The target was an IclR family transcriptional regulator from Actinomycetes.

Target sequence: MHFARRDDAYVLYLASREARDTVRVVSRVGRRLPAHLTALGQALLAELTTAEVDAILPAELTALTPHTVTDRTALHAELARTRDRGWALEREQGTPGVSCLSAPVHYRIPATDAISCSMPVASASEQEVARVAKAVVSHTTALASTLRRHGIR

Starting minibinder sequence: GEDESDIEIAERIFRELLAFFEEVRDSDDEDADKIIAQLLKAVIEFILELAKRTDDEEKKEVYLALLFLLEDEKFFDEARRQ

Co-folded model of the target and the binder:
């Protein structure tokens, strides 16, 4: 799982867990990626209005794969779906073969931080997506509750 | 500002904490689960106090990153016991 913050048109990775074994590895802390092509970024852009998103994003959106959404209208449709369900899902937009799911950590409004989980796109069935969404939302809810209970803003 | 060195230090400390937890889990100590849960709670509470007291947003980012990792480990620890 990954934890990140939106900084304008980018997400800044603050912590990462890339595999579950007996040792956790936190890597790529300080890494920045375009918000529009990450599930993390889409979850956090969905916290904003369409006008706020357009003010933040550059006129031309970077593509990293053939699947990256670069059309502004298509991006806004994706953000609307994200707002409606409460989590973002991207398929291969940043990395071929990889799908990511993310939800915001609501201790700030609008949220500035999100948690994500990656999965192989080949394994990203409707049922697996629902299972991962429940897990990600459980983690974001727990962290947000802890932060709010302790007065962290 | 937040220093890449500070993030790297936090990462190493967390990794060492996980290694310690695995050492305790591998022991035959019947109190292993209690020791891990108590230490994890204490570390979380300490980091929460640091995050609450700081006006430095870059330090707060490091503390939030640690809290994410610690809460994720808490999920793992609870799931493992069930």
């Amino acid at each position: 799982m990954h934890f990140a913050r939106r900084d304008d048109a980018y997400v800044l990775y603050l912590a990462s867990r890339e595999a579950r074994d007996t040792v956790r590895v936190v890597s790529r802390v300080g890494r920045r990626l375009p918000a529009h092509l990450t599930a993390l970024g889409q979850a956090l852009l969905a916290e904003l209005t369409t006008a706020e998103v357009d003010a933040i994003l550059p006129a031309e959106l970077t593509a990293l794969t053939p699947h990256t959404v670069t059309d502004r209208t298509a991006l806004h449709a994706e953000l609307a779906r994200t707002r409606d369900r409460g989590w973002a899902l991207e398929r291969e937009q940043g990395t071929p073969g990889v799908s990511c799911l993310s939800a915001p950590v609501h201790y700030r409004i609008p949220a500035t931080d999100a948690i994500s989980c990656s999965m192989p796109v080949a394994s990203a069935s409707e049922q697996e997506v629902a299972r991962v969404a429940k897990a990600v939302v459980s983690h974001t809810t727990a962290l947000a509750s802890t932060l709010r209970r302790h007065g962290i803003r | 500002g937040e220093d890449e060195s500070d993030i790297e230090i936090a990462e190493r400390i967390f990794r060492e904490l996980l290694a310690f937890f695995e050492e305790v889990r591998d022991s035959d100590d019947e109190d292993a689960d209690k020791i891990i849960a108590q230490l994890l709670k204490a570390v979380i509470e300490f980091i929460l106090e640091l995050a609450k007291r700081t006006d430095d947003e870059e330090k707060k980012e490091v503390y939030l990153a640690l809290l994410f990792l610690l809460e994720d480990e808490k999920f793992f620890d609870e799931a493992r016991r069930q």

All structures, and all verdicts on whether a change strengthened, weakened or maintained binding, were computed rather than measured.

## Mutant 1

Changing binder Glu61 to Asp and Glu71 to Ile, both in helix 3, gave a better predicted binder, which became the running best. The shorter Asp61 kept the salt bridge to target Arg5 but no longer packed against Arg5 or Leu14. Ile71 exchanged a hydrogen bond to target Thr146 for packing against Ala142, Leu143 and Thr146. Covering this largely nonpolar patch may have outweighed the losses, which included the salt bridges of binder Glu57, although neither change was tested alone.

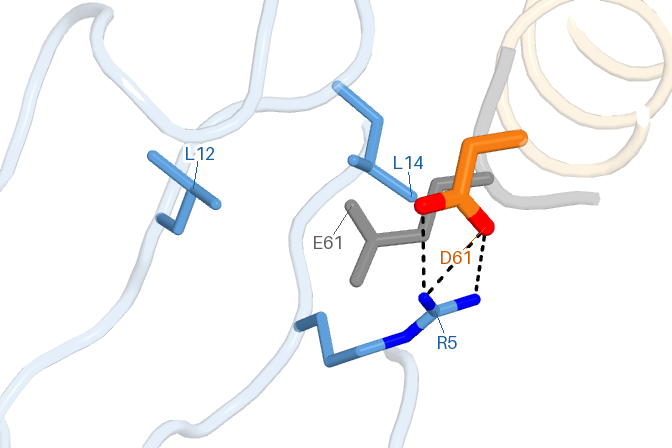
Glu61 to Asp near target Arg5, Leu12 and Leu14, with the old side chain gray, the new one orange and target residues blue. Throughout, dashed lines are the polar contacts of just the one model drawn; some don't hold up in repeat predictions, and the text doesn't count them.

## Mutant 2

Ile71 to Val with Phe76 to Leu, in binder helix 3, was predicted to weaken binding. Val71 reached only Leu143 of the target patch, while Leu76 gave up the ring's contact with target Arg20 and merely grazed Arg17. Both replacements remained hydrophobic, so lost reach at either site was a plausible cause.

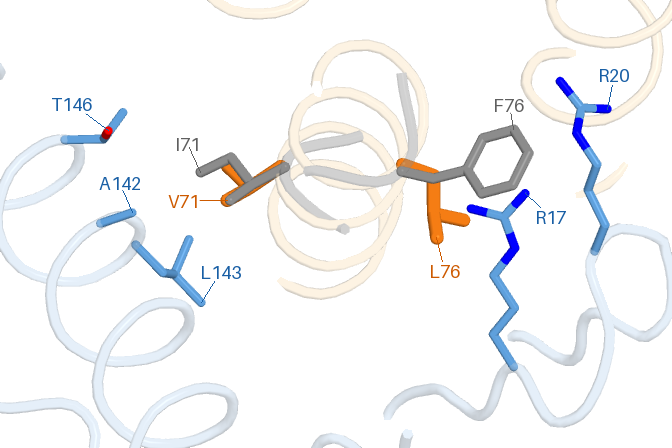
Ile71 to Val and Phe76 to Leu, with target Arg17, Arg20, Ala142, Leu143 and Thr146.

## Mutant 3

A much poorer predicted binder resulted from changing Phe68 to Val in helix 3. The ring had nestled among target Met1, His2, Phe3, Ala15 and Ile115, and valine lost His2 and Ala15. Nearby, binder Ile71 lost some packing and Asp72 lost its hydrogen bond to target His139. A small branched side chain apparently could not fill this site or keep its neighbours seated.

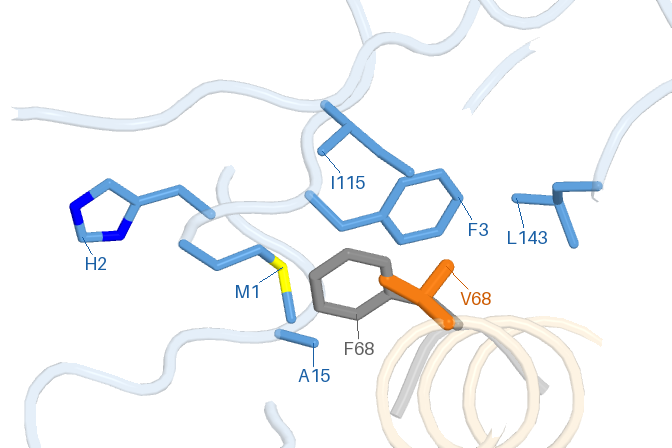
Phe68 to Val among target Met1, His2, Phe3, Ala15 and Ile115.

## Mutant 4

Binder Ile7 to Glu in helix 1, combined with Phe75 to Pro in helix 3, was predicted to weaken binding. Glu7 still lay against target Val25 and Ser27 and added Val26. Pro75 made a backbone hydrogen bond to target Arg17 but abandoned the ring's contacts with Ser138, His139 and Ala142. That loss, proline's tendency to distort helices or a charge beside valines could each have contributed.

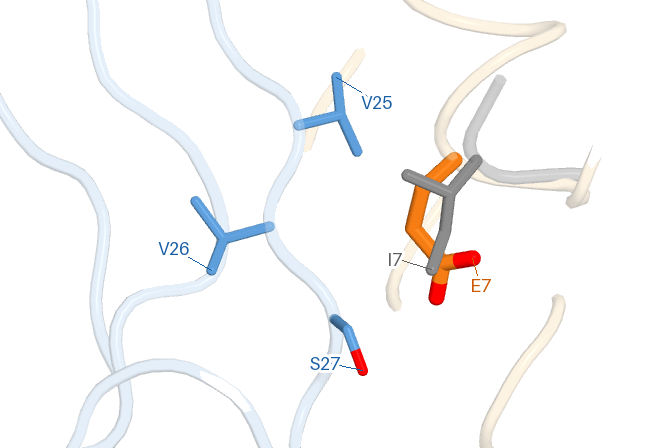
Ile7 to Glu beside target Val25, Val26 and Ser27.

## Mutant 5

Predicted binding was essentially unchanged when binder Glu58 was changed to Met in helix 3, and the change was not kept. Glutamate had only brushed target Arg28, and methionine found no lasting partner, suggesting a peripheral position.

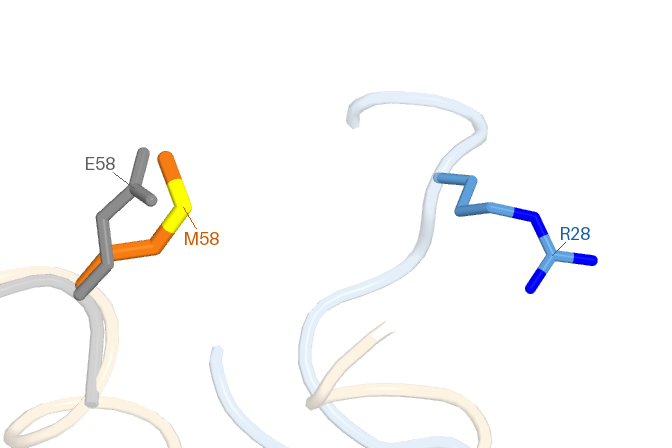
Glu58 to Met near target Arg28.

## Mutant 6

Ala65 to Leu, in binder helix 3, was predicted to weaken binding greatly. Alanine had sat in light contact with target Phe3, Leu14, Ala15 and Val25. Leucine pressed against Ala15, but binder Leu69 lost its contact with that residue, and binder Glu11 lost its hydrogen bond to the backbone of target Val25. The alanine probably occupied a tight space where extra bulk displaced other parts of the interface.

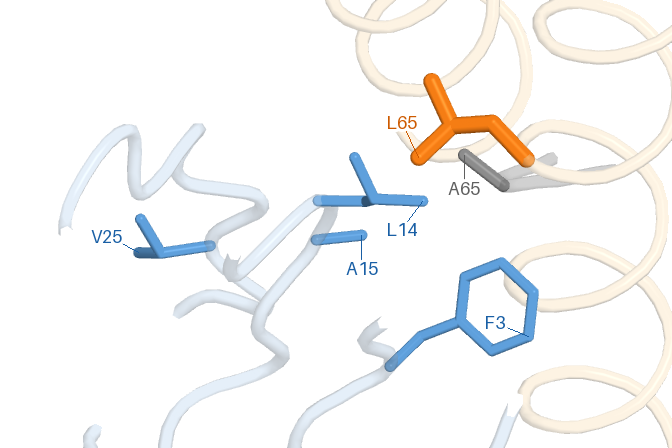
Ala65 to Leu facing target Phe3, Leu14, Ala15 and Val25.

## Mutant 7

Changing Phe14 to Tyr in helix 1 produced a poorer predicted binder. Phenylalanine had rested on target Arg17 and Val23, whereas tyrosine retained only Val23. Binder helix 3 also rearranged its contacts around target His139. The added hydroxyl may have been difficult to accommodate without shifting the ring.

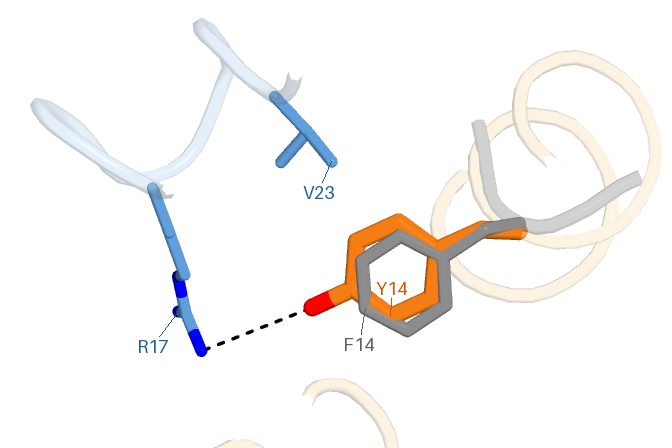
Phe14 to Tyr beside target Arg17 and Val23.

## Mutant 8

Binder Lys60 to Arg, in helix 3, left predicted binding about level and was not adopted. Both residues donated a hydrogen bond to the backbone of target Arg153, and both held a positive charge near target Arg108. The change thus seemed to preserve attraction and repulsion alike.

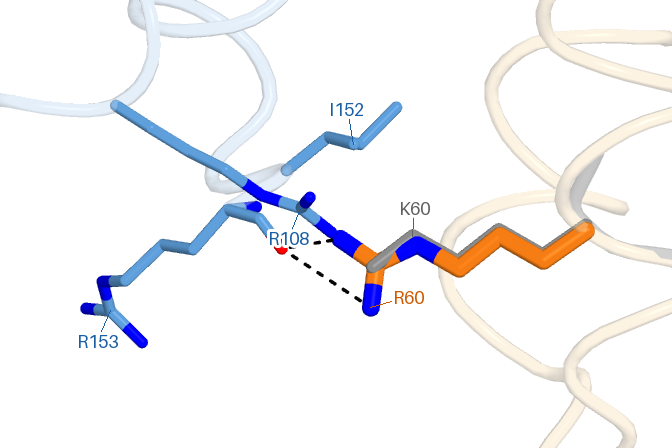
Lys60 to Arg near target Arg108, Ile152 and Arg153.

## Mutant 9

The mutant carrying Leu18 to Ser in helix 1 was a poorer predicted binder. Leucine had only skimmed target Arg17 and Arg20, serine made no persistent contact, and binder Ile71 slipped off target Ala142. These small differences did not readily explain the result. Leucine, which favors helices more than serine does, may have supported the binder's own fold.

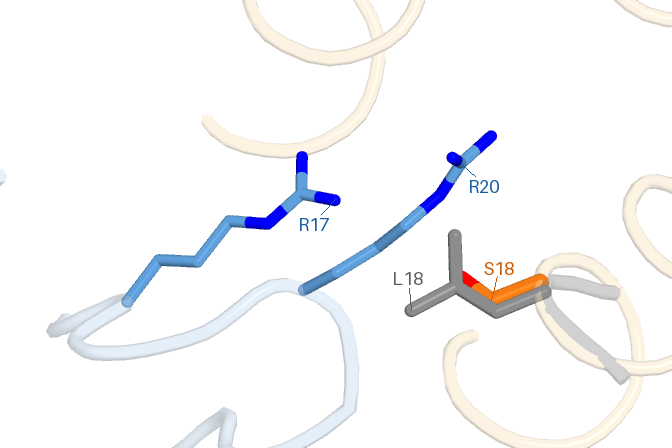
Leu18 to Ser near target Arg17 and Arg20.

## Mutant 10

Together, binder Glu11 to Asn in helix 1 and Ile71 to Thr in helix 3 were predicted to weaken binding sharply. Asn11 preserved the packing against target Arg24 and Val25 and the hydrogen bond to the Val25 backbone. Thr71 hydrogen-bonded to target His139 but left Ala142, Leu143 and Thr146, and binder Glu73 lost its salt bridge to target Arg17. Uncovering the nonpolar patch seemed the likelier cause, though the two changes were not separated.

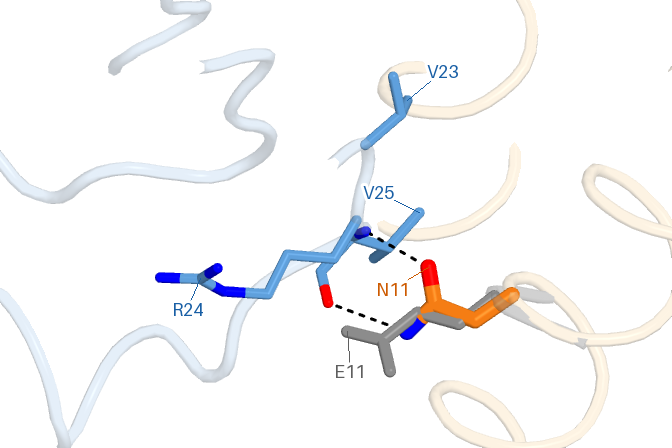
Glu11 to Asn alongside target Val23, Arg24 and Val25.

## Mutant 11

Pairing Glu11 to Arg with Phe68 to Val gave a far poorer predicted binder. Arg11 stayed against target Arg24 and Val25 but lost the backbone hydrogen bond, and Val68 again failed to reach target His2 and Ala15. Because Phe68 to Val had been very costly alone, it could have accounted for the outcome, leaving the effect of Arg11 uncertain.

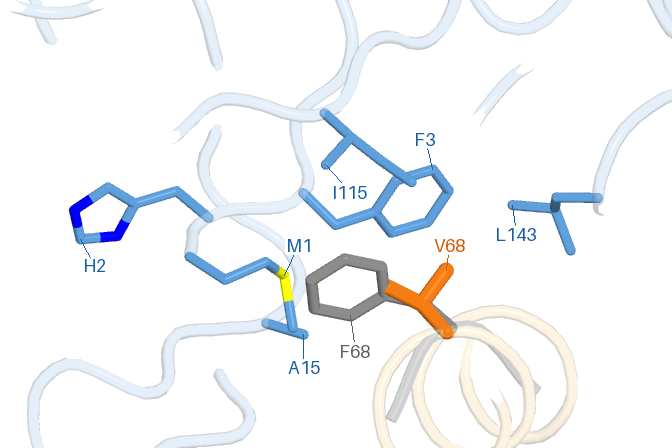
Phe68 to Val with target Met1, His2, Phe3, Ala15, Ile115 and Leu143.

## Mutant 12

Phe68 to Gln and Leu69 to Lys, adjacent in binder helix 3, were predicted to weaken binding severely. Phe68 had occupied the site around target Phe3 and Ile115, and Leu69 had touched target Ala15 and Val23. The mutant could not be placed reliably on the target, so its contacts were unknown. Polar and charged groups presumably matched this hydrophobic surface poorly.

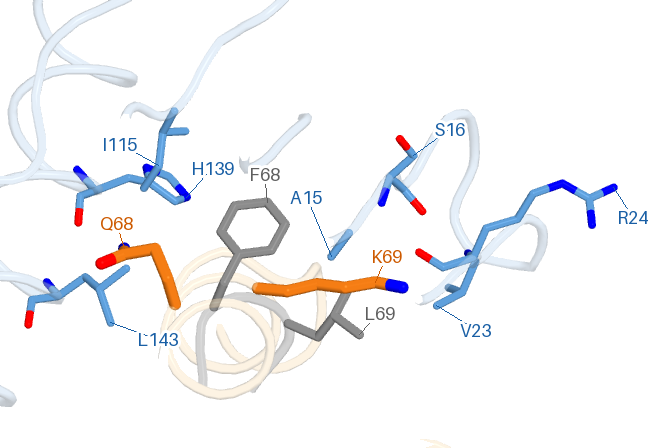
Phe68 to Gln and Leu69 to Lys, overlaid on the running best's pose, near target Ala15, Val23, Ile115 and His139.

## Mutant 13

With Phe75 changed to Tyr in helix 3, the design was a poorer predicted binder. Phenylalanine had spanned target Ser138, His139 and Ala142, but tyrosine met only His139, and binder Asp72 lost its hold on that histidine. As at binder position 14, a hydroxyl appeared to disturb the seating of the ring.

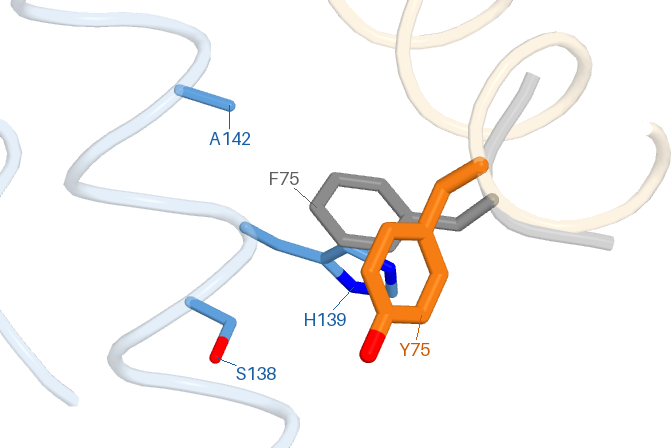
Phe75 to Tyr beside target Ser138, His139 and Ala142.

## Mutant 14

Ala65 to Gln and Phe76 to Ala, both in helix 3, yielded a much poorer predicted binder. Gln65 contacted target Leu14 and Ala15 and hydrogen-bonded to the Leu14 backbone, while Ala76 fell short of target Arg20. At target Val25, binder Ile7 lost its packing and binder Glu11 its hydrogen bond. This echo of Ala65 to Leu suggested crowding, although removing the Phe76 ring may also have mattered.

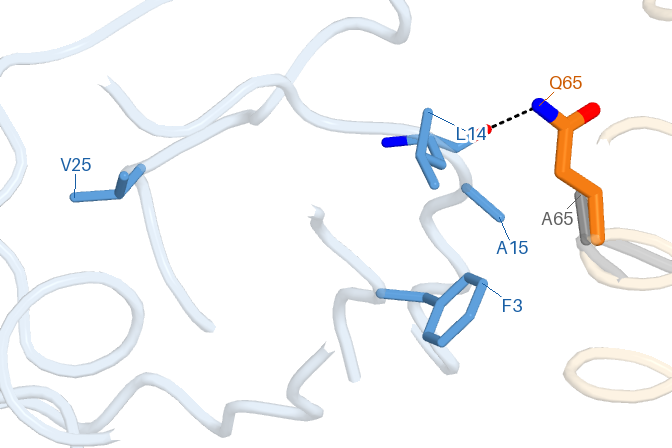
Ala65 to Gln facing target Phe3, Leu14, Ala15 and Val25.

## Mutant 15

Leu48 to Ala, in binder helix 2, was predicted to strengthen binding, and this mutant replaced mutant 1 as the running best. Leucine had leaned on target Thr146 and His150, whereas alanine kept only His150. Binder Ile71 also left Thr146, but binder Glu45 gained a salt bridge to target Arg149. The smaller side chain may have let helix 2 settle into a position that allowed this pairing.

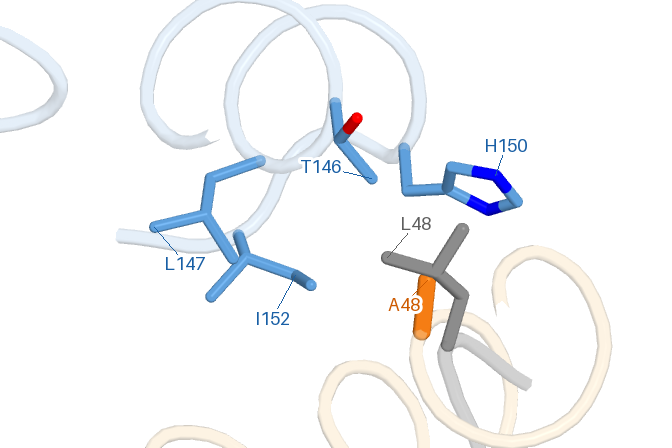
Leu48 to Ala near target Thr146, Leu147, His150 and Ile152.

## Mutant 16

On the new running best, Glu22 to Arg with Arg25 to Ala, both in binder helix 1, was predicted to weaken binding. Ala25 removed a positive charge from beside target Arg20, but Arg22 forfeited the salt bridge to that residue and made only glancing contact with target Asp21. The lost attraction probably exceeded any relief from repulsion, though neither change was isolated.

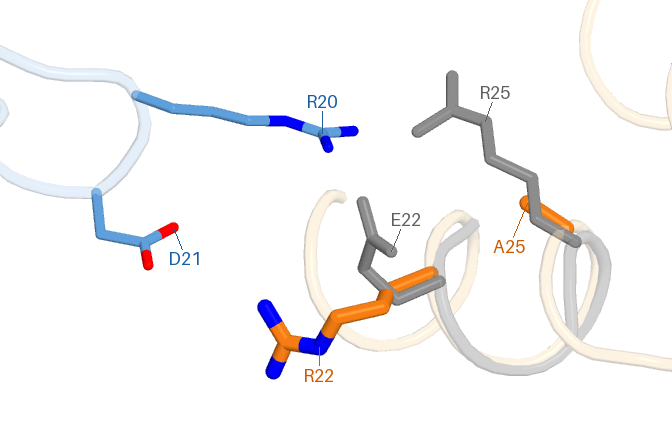
Glu22 to Arg and Arg25 to Ala near target Arg20 and Asp21.

## Mutant 17

Binder Lys60 to Arg, now tried alongside Ala48, again made no appreciable difference to predicted binding and was not retained. The hydrogen bond to the target Arg153 backbone and the proximity to target Arg108 both persisted, consistent with the two basic residues being interchangeable here.

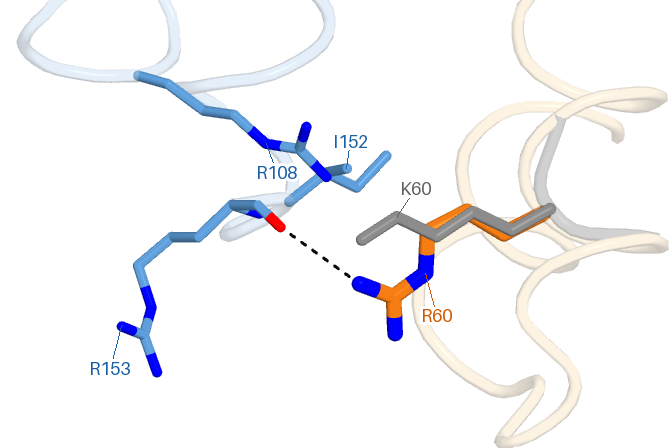
Lys60 to Arg with target Arg108, Ile152 and Arg153.

## The final design and the target's preferences

The best design overall was mutant 15, a better predicted binder than the starting sequence, with a confidently modelled interface. It carried Leu48 to Ala, Glu61 to Asp and Glu71 to Ile.

Final sequence: GEDESDIEIAERIFRELLAFFEEVRDSDDEDADKIIAQLLKAVIEFIAELAKRTDDEEKKDVYLALLFLLIDEKFFDEARRQ

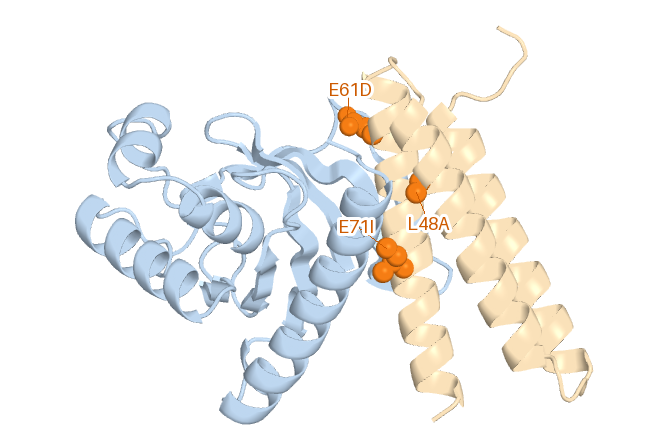
The final complex, with the target pale blue, the binder pale orange and side chains that differ from the start as orange spheres.

The predictions favored an interface built on a hydrophobic face of binder helix 3. Phenylalanine was preferred at position 68, where valine was very costly, and at position 75, where even tyrosine fared worse. Position 65 appeared to need a small residue such as alanine. Ile71, Leu69 and Phe76 were supported only by paired changes, while Leu64, lying against target Phe3 and Leu147, was never varied. On the binder's other helices, single changes favored Phe14, Leu18 and the compact Ala48.

Around this face, the modelled binder met the target's arginines with acidic side chains: Glu22 with target Arg20, Glu45 with target Arg149, Asp61 with target Arg5 and Arg28, and Asp72 and Glu73 with target Arg17. Binder position 58 tolerated methionine, and position 60 accepted lysine or arginine. Overall, the predictions favored keeping this acidic rim while avoiding bulk at binder position 65, hydroxyls on the rings at 14 and 75, and smaller or polar side chains at 68 and probably 71.